The binder covers a helical patch on a sensor histidine kinase from Nostocales, where hydrophobic side chains lie among polar ones. The target sequence may represent just one domain of the protein.

Target: MGSKAVDIHDGIDSTIMLVQSRLNPSNKRLQIEVIKEYGNLPLVECYPGQLNQVFLNILVNALDTLEDSTLRGRWTTKKFNIIDNTRIYIRTQLLEPNQITISIADNGLGIPSDTLKQIFNPFFTTKPVGQGTGMGLAISYQIITQKHGGSLECISQPGVGAEFIIRIPLQQLVSNF

Starting design, a 76-residue minibinder: QFEFFDEEDLELRYQILRETLRNFGGVDKKDIPSDNEDFDEFFDEFLERYDGDFDELFESFEKIRRAFRERRRRRR

Structure prediction before any mutation:
């Protein structure tokens, strides 16, 4: 499908609803709270399905991390901060007249520095077989950089959490080819 | 103003998700669990294995959400 101008927040909200089951309490984790801090955004020209796929892949990564953090806290006697309120923060902001940022952060155990260097590598995964795609972040990187002319970065500190930051322009350049 | 977007109405969300699977195709409606915990596992596995067009998936989902909003509006 071609690009079209859309409300980014509708796509994010639809994606959150698709993963609702993972936000509910389970034997593996406490309830996960989603905190939305939506800025005032204009309509954004994008490929909505592809961009929503990026949101889904990043959200699933955060959910997997929070689930693992909860299980690790239940099994260890070491002095380890057990997260009492597991959270995902979603922030959007208009940056300069022609870009937006979308930040999706979790308060899980974070990503080790060696792994952080590799998370967008299509051949790298830390997940056991059968626990997700393992390629979702690499595909997301390509969608953001190649199809939307933007950037996708991850900032993480072990024990603190991880934050994925998407930056895309408001409008897509039309190819004259 | 309508309550279709009440994110705290968990049963409505399960209804929308089940209906999305029924109308999306490739899923036999007899295989869709009626129990919410079984449905959660079923739906998570569906999303994990999904290799189709995400535009189609999200468009189907949004269509179903709109249909539920219309039904709630008429009951008012």
């Amino acid at each position: 499908m071609g690009s079209k101008a859309v409300d980014i927040h509708d796509g994010i909200d639809s994606t959150i609803m698709l993963v609702q089951s993972r936000l509910n309490p389970s034997n593996k984790r406490l309830q996960i709270e989603v905190i939305k801090e939506y800025g005032n955004l204009p309509l954004v020209e994008c490929y909505p399905g592809q961009l929503n796929q990026v949101f889904l892949n990043i959200l699933v990564n955060a959910l997997d991390t929070l689930e693992d953090s909860t299980l690790r806290g239940r099994w260890t006697t070491k002095k380890f901060n057990i997260i009492d309120n597991t959270r995902i923060y979603i922030r959007t902001q208009l940056l300069e007249p022609n870009q937006i940022t979308i930040s999706i952060a979790d308060n899980g155990l974070g990503i080790p520095s060696d792994t952080l260097k590799q998370i967008f590598n299509p051949f790298f995964t830390t997940k056991p077989v059968g626990q997700g795609t393992g390629m979702g972040l690499a595909i997301s990187y390509q969608i953001i950089t190649q199809k939307h002319g933007g950037s996708l970065e991850c900032i993480s500190q072990p024990g603190v959490g991880a934050e994925f930051i998407i930056r895309i322009p408001l409008q897509q350049l039309v190819s004259n080819f | 103003q309508f309550e279709f977007f009440d994110e705290e109405d968990l049963e409505l969300r399960y209804q929308i998700l089940r209906e999305t699977l029924r109308n999306f195709g490739g899923v036999d409606k007899k295989d869709i669990p009626s129990d919410n915990e079984d449905f959660d596992e079923f739906f998570d596995e569906f999303l994990e294995r999904y290799d189709g067009d995400f535009d189609e998936l999200f468009e189907s989902f949004e269509k179903i959400r709109r249909a539920f909003r219309e039904r709630r509006r008429r009951r008012r």

All structures and effects described here come from computer predictions of the interface, not from measurements. Each variant is made from, and compared with, the best design so far, called the incumbent. Substitutions always refer to the binder.

What does E7V+F58T do, with one substitution in helix 1 and one in helix 3?

Result: The variant is expected to be a much weaker binder, and it cannot be placed reliably on the target. In the incumbent, Glu7 makes no lasting contact, whereas Phe58 rests against the target's Thr15, Leu18 and Asn52. Replacing that ring with a small, polar threonine is the likelier cause, though the pair does not isolate it.

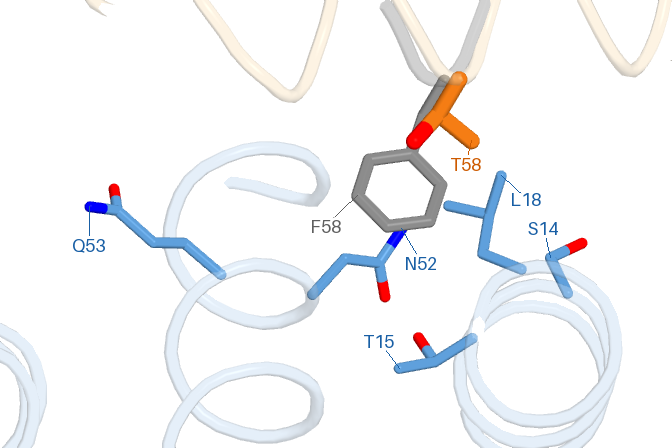
F58T, laid onto the incumbent's pose near target Thr15, Leu18 and Asn52, with the old side chain gray, the new one orange and target residues blue. Only one of the repeated predictions is pictured each time, with dashes for its possible hydrogen bonds; a bond that most other predictions lack is treated as absent in the text.

How does F4P, in the N-terminal loop, compare?

Result: It comes out about level in the prediction. Neither phenylalanine nor proline holds a contact with the target here. Binder Glu59 loses touch with target Met1, at no evident cost.

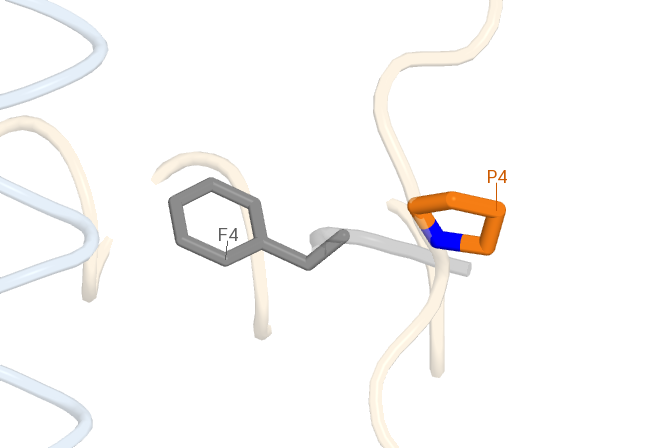
F4P, with the old binder laid onto the new pose and no target residue close enough to draw.

What follows from F54W in helix 3?

Result: This substitution is expected to enhance affinity, and the variant becomes the incumbent. Trp54 lies against target Gln53 and Leu56, as Phe54 did, and its larger ring may cover them more fully. The pose also shifts: binder Arg13 gains a hydrogen bond to the backbone of target Met17, binder Phe2 meets target Glu33, and binder Phe58 leaves target Thr15. The benefit may partly reflect this repositioning.

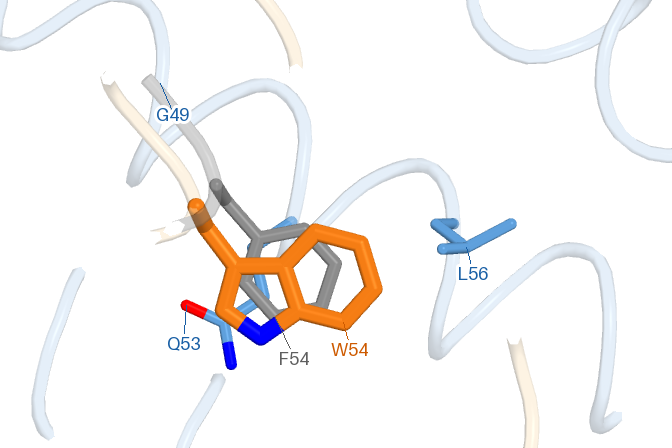
F54W beside target Gly49, Gln53 and Leu56.

How does Q1R+D44H fare, at the N-terminus and in helix 2?

Result: The pair falls far behind in the prediction, with no dependable binding arrangement. Gln1 only grazes target Val34, Ile35 and Lys36, but Asp44 hydrogen-bonds to target Ser21. A bulkier histidine may spoil that bond, or arginine may sit poorly near Lys36. The two effects cannot be separated.

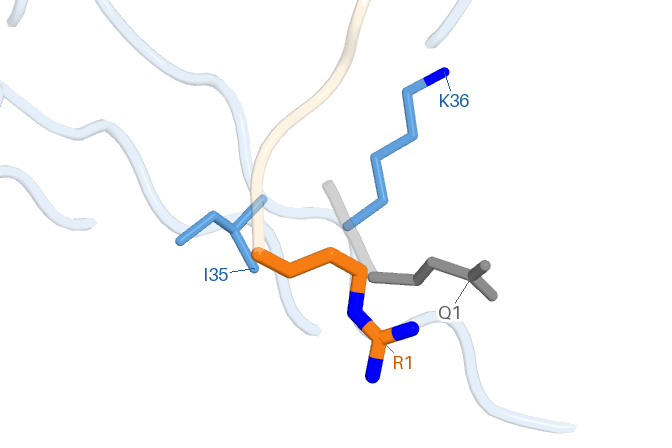
Q1R, laid onto the incumbent's pose near target Ile35 and Lys36.

What is the effect of D40N+E59D, in helices 2 and 3?

Result: It is computed to be strongly unfavorable, leaving the binder's position uncertain. In the incumbent, Asp40 sits against target Ser21, and Glu59 forms a salt bridge with target Lys4. Asparagine removes a charge, while aspartate shortens the reach of another. Either could matter, although these contacts hardly explain so large a loss from such conservative changes.

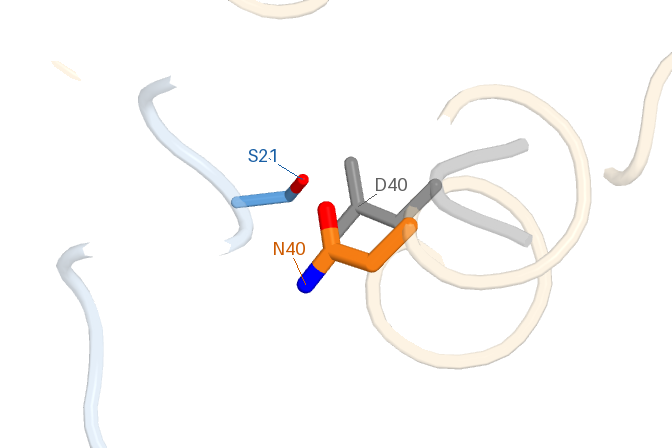
D40N beside target Ser21.

Where does E48A+L57F, also in helices 2 and 3, leave the design?

Result: The variant is expected to be a much stronger binder and takes over as the incumbent. Leu57 had no stable target contact, but Phe57 reaches target Leu18. Glu48 only brushed target Gln131 and Gly132, and Ala48 makes no lasting contact.

Elsewhere, binder Ile16 now meets target Met17, and binder Phe58 adds target Thr15 and Gln53. The salt bridge from binder Glu3 to target Lys36 disappears, as does the hydrogen bond from binder Asp55 to the backbone of target Gly49. Fuller burial of the hydrophobic patch is a plausible explanation, but neither substitution can be credited alone.

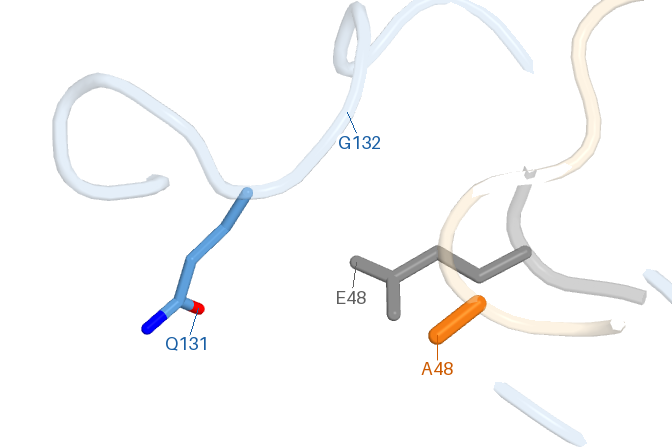
E48A near target Gln131 and Gly132.

What happens with F2Y in the N-terminal loop?

Result: Affinity is expected to stay about the same. Phe2 has no persistent contact in this incumbent, and Tyr2 just skims target Gln31. The salt bridge between binder Glu3 and target Lys36 returns without a clear benefit, suggesting that it contributes little.

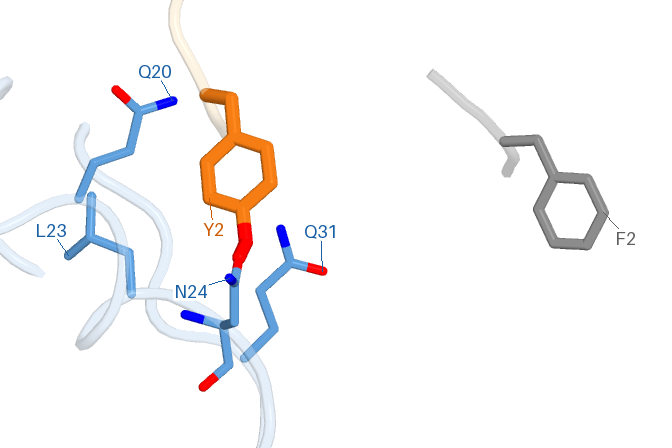
F2Y near target Gln20, Leu23, Asn24 and Gln31, with the old binder laid onto the new pose.

What does F61I in helix 3 change?

Result: It is expected to reduce affinity. Phe61 spans target Ser14, Met17 and Leu18, while Ile61 retains only Leu18. Binder Glu62 loses its hydrogen bond to target Ser14, and binder Arg69 its salt bridge to target Asp10. Binder Arg65 trades packing against Ser14 for a hydrogen bond to it. Hydrophobicity alone seems insufficient here: the broad ring probably both covers the patch and steadies the neighboring polar contacts.

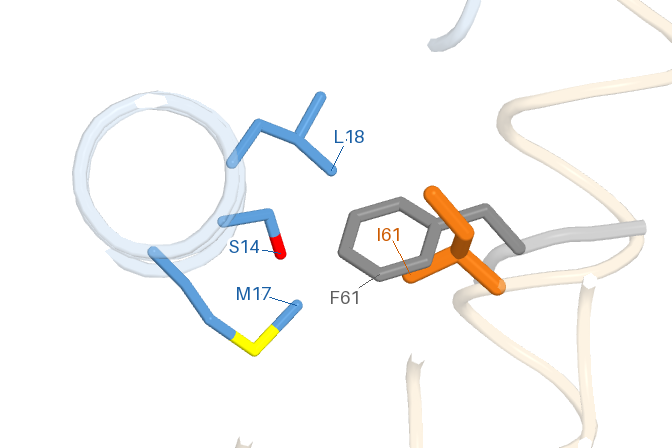
F61I beside target Ser14, Met17 and Leu18.

How does F24L+E59D, in helices 1 and 3, compare?

Result: The pair is computed to be roughly neutral. Position 24 stays off the target with either side chain. Glu59 has no lasting partner in this incumbent, and Asp59 only grazes target Met1. This tolerance casts suspicion on D40N in the earlier pair, but does not settle the matter, since Glu59 then had a salt bridge to lose.

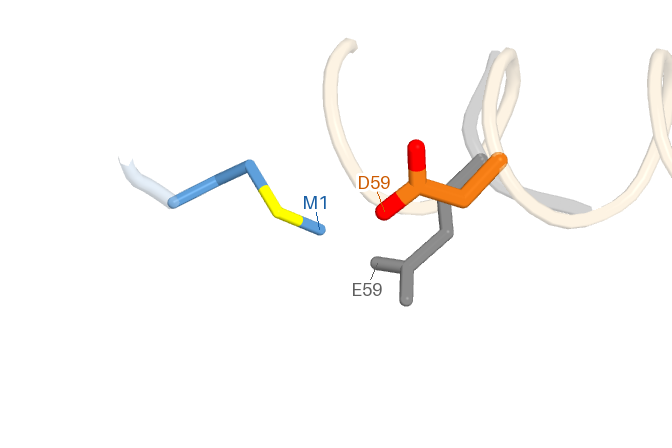
E59D near target Met1.

What comes of R13I+F57G, again in helices 1 and 3?

Result: A sharp reduction in affinity is expected, and no reliable complex emerges. Arg13 lies along target Met17 and Gln20 and hydrogen-bonds to the Met17 backbone, a bond that an isoleucine side chain cannot make. Glycine removes the ring touching target Leu18 and also tends to destabilize helices. Both substitutions could contribute.

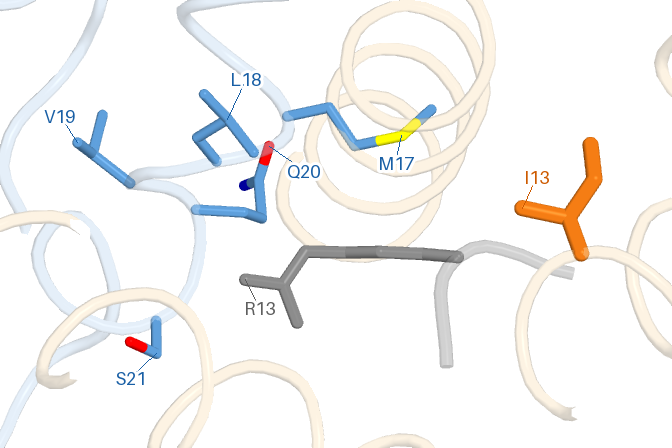
R13I, laid onto the incumbent's pose beside target Met17, Leu18 and Gln20.

What does Q1S do at the N-terminus?

Result: The variant is expected to bind about as well as the incumbent. Neither Gln1 nor Ser1 engages the target consistently, so shortening this polar side chain has little to disturb.

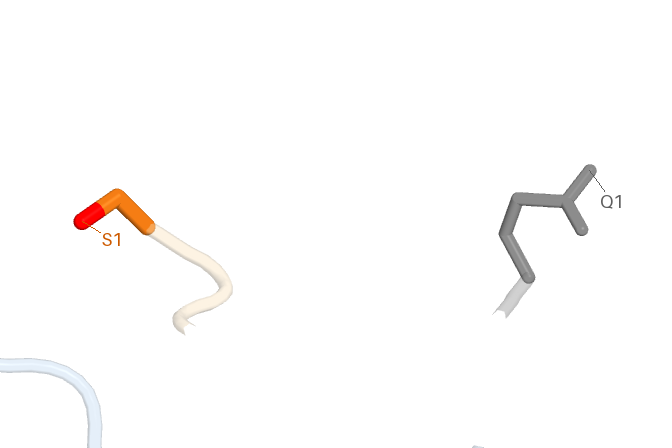
Q1S, with the old binder laid onto the new pose and no target residue close enough to draw.

How does F2Y+I16V fare, in the N-terminal loop and helix 1?

Result: It comes out neither ahead nor behind in the prediction. Tyr2 settles against target Glu33, and binder Glu3 again pairs with target Lys36. Meanwhile, the shorter Val16 only just reaches target Met17, which Ile16 contacted more fully. Since F2Y alone is also neutral, the extra carbon of Ile16 appears dispensable.

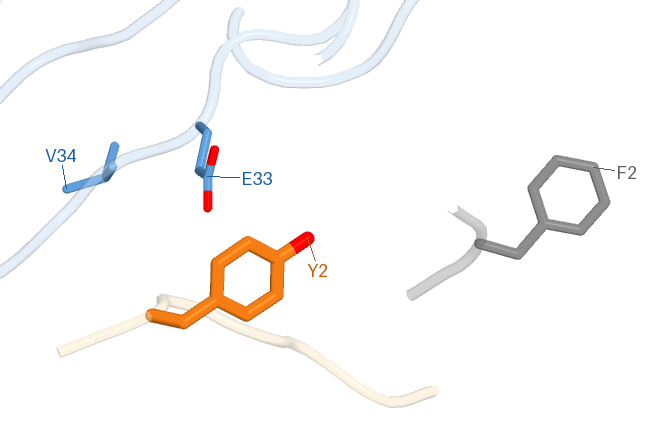
F2Y near target Glu33 and Val34, with the old binder laid onto the new pose.

What does F4P do in the present incumbent?

Result: It is computed to be neutral here too. Position 4 remains without a target partner, and the loop seems to accept proline's restricted backbone.

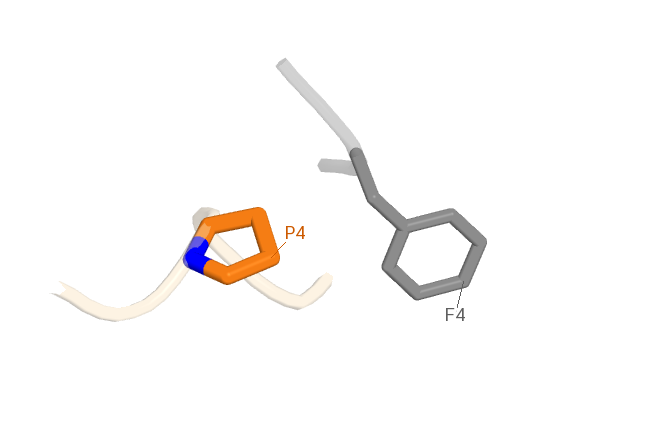
F4P, with the old binder laid onto the new pose and no target residue within drawing range.

What happens when these loop substitutions are combined as Q1S+F4P?

Result: No appreciable change in affinity is expected. Neither position makes a steady contact before or after, consistent with the behavior of each substitution alone.

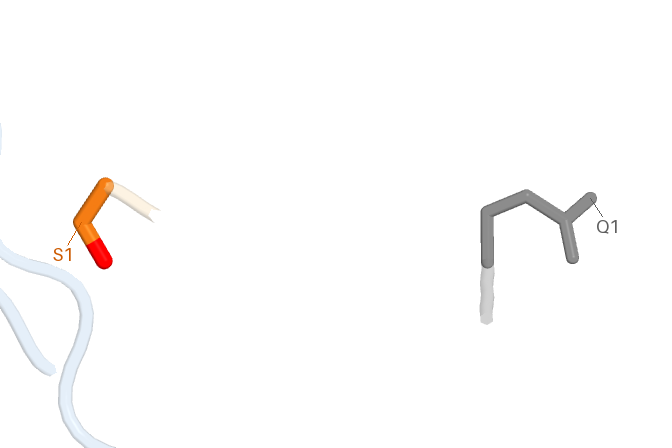
Q1S, with the old binder laid onto the new pose and no target residue within drawing range.

What is the effect of F57D in helix 3?

Result: The variant is expected to be a far weaker binder, and its placement becomes unreliable. The ring that met target Leu18 gives way to a short, charged side chain, which is probably costly to bury beside leucine. This single substitution shows that position 57 matters. The leucine of earlier designs still supported a complex, whereas aspartate and the glycine-containing pair do not, suggesting a need for hydrophobic bulk.

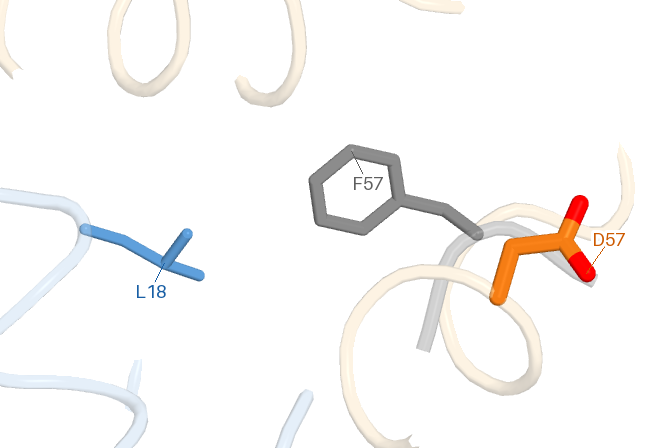
F57D, laid onto the incumbent's pose beside target Leu18.

How does F58L+E62L, with both substitutions in helix 3, compare?

Result: The pair is computed to be highly unfavorable and yields no trustworthy arrangement. Phe58 nestles among target Thr15, Leu18, Gly49, Asn52, Gln53 and Leu56, a space that leucine may fill less well. Glu62 hydrogen-bonds to target Ser14 and Asn52. Leucine there would remove a possible repulsion with target Asp10, but also those bonds. Both variants that replace Phe58 fare badly, though each carries a second substitution.

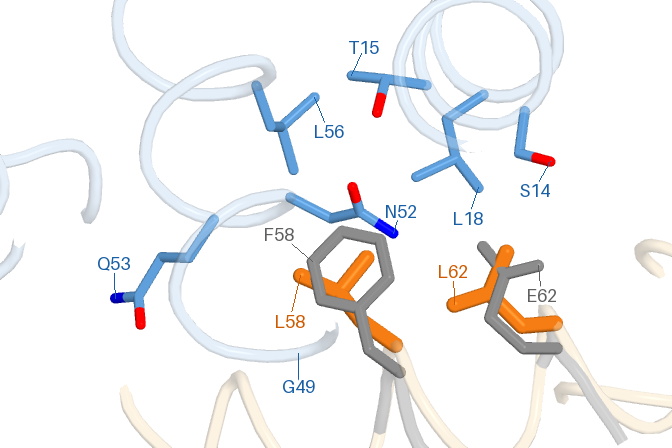
F58L+E62L among target Ser14, Thr15, Leu18, Gly49, Asn52, Gln53 and Leu56.

What does F68V do, farther along helix 3?

Result: It finishes about even with the incumbent in the prediction. Neither side chain has a stable target contact. Neighboring binder Arg69 loses its salt bridge to target Asp10, so that bridge seems not to be essential.

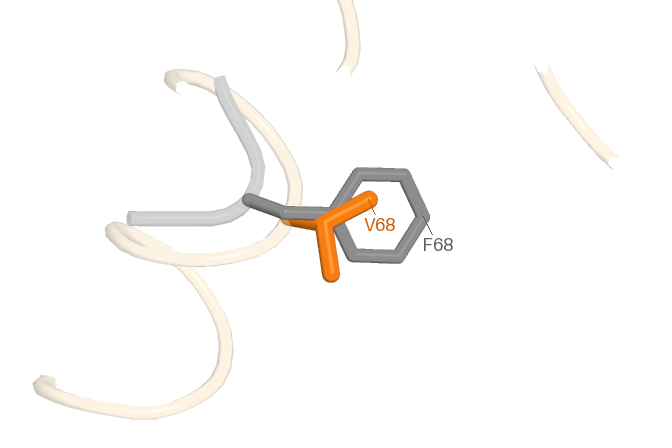
F68V, with no target residue close enough to draw.

The best design overall carries F54W and E48A+L57F. It is expected to be a much stronger binder than the starting design, and its interface is predicted with confidence.

Final design: QFEFFDEEDLELRYQILRETLRNFGGVDKKDIPSDNEDFDEFFDEFLARYDGDWDEFFESFEKIRRAFRERRRRRR

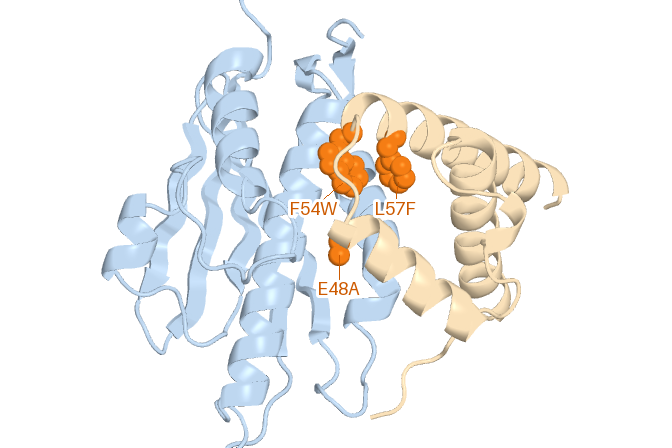
The final complex, with the target pale blue, the binder pale orange and side chains that differ from the start shown as orange spheres.

For this target, the predictions favor large aromatic side chains along binder helix 3. Trp54 covers target Gln53 and Leu56, Phe57 meets Leu18, Phe58 fills the space between Leu18 and Asn52, and Phe61 spans Ser14, Met17 and Leu18. Single substitutions support the choices at positions 54, 57 and 61, while the case for Phe58 rests on its contacts and on paired changes. Binder Phe43 and Leu47 complete the hydrophobic cover over target Leu18.

Around this core, the favored design keeps polar partners: binder Arg13 for the target's Met17 backbone, Asp40 and Asp44 beside target Ser21, Glu62 for target Ser14 and Asn52, and Arg65 for target Asp10. Their individual contributions remain uncertain. In this design, binder positions 1, 2, 4, 16, 24, 59 and 68 tolerate the changes tried without a predicted gain. The predictions argue against aspartate at position 57 and isoleucine at 61 and, more tentatively, against shrinking Phe58 or giving up the hydrogen bonds at the rim.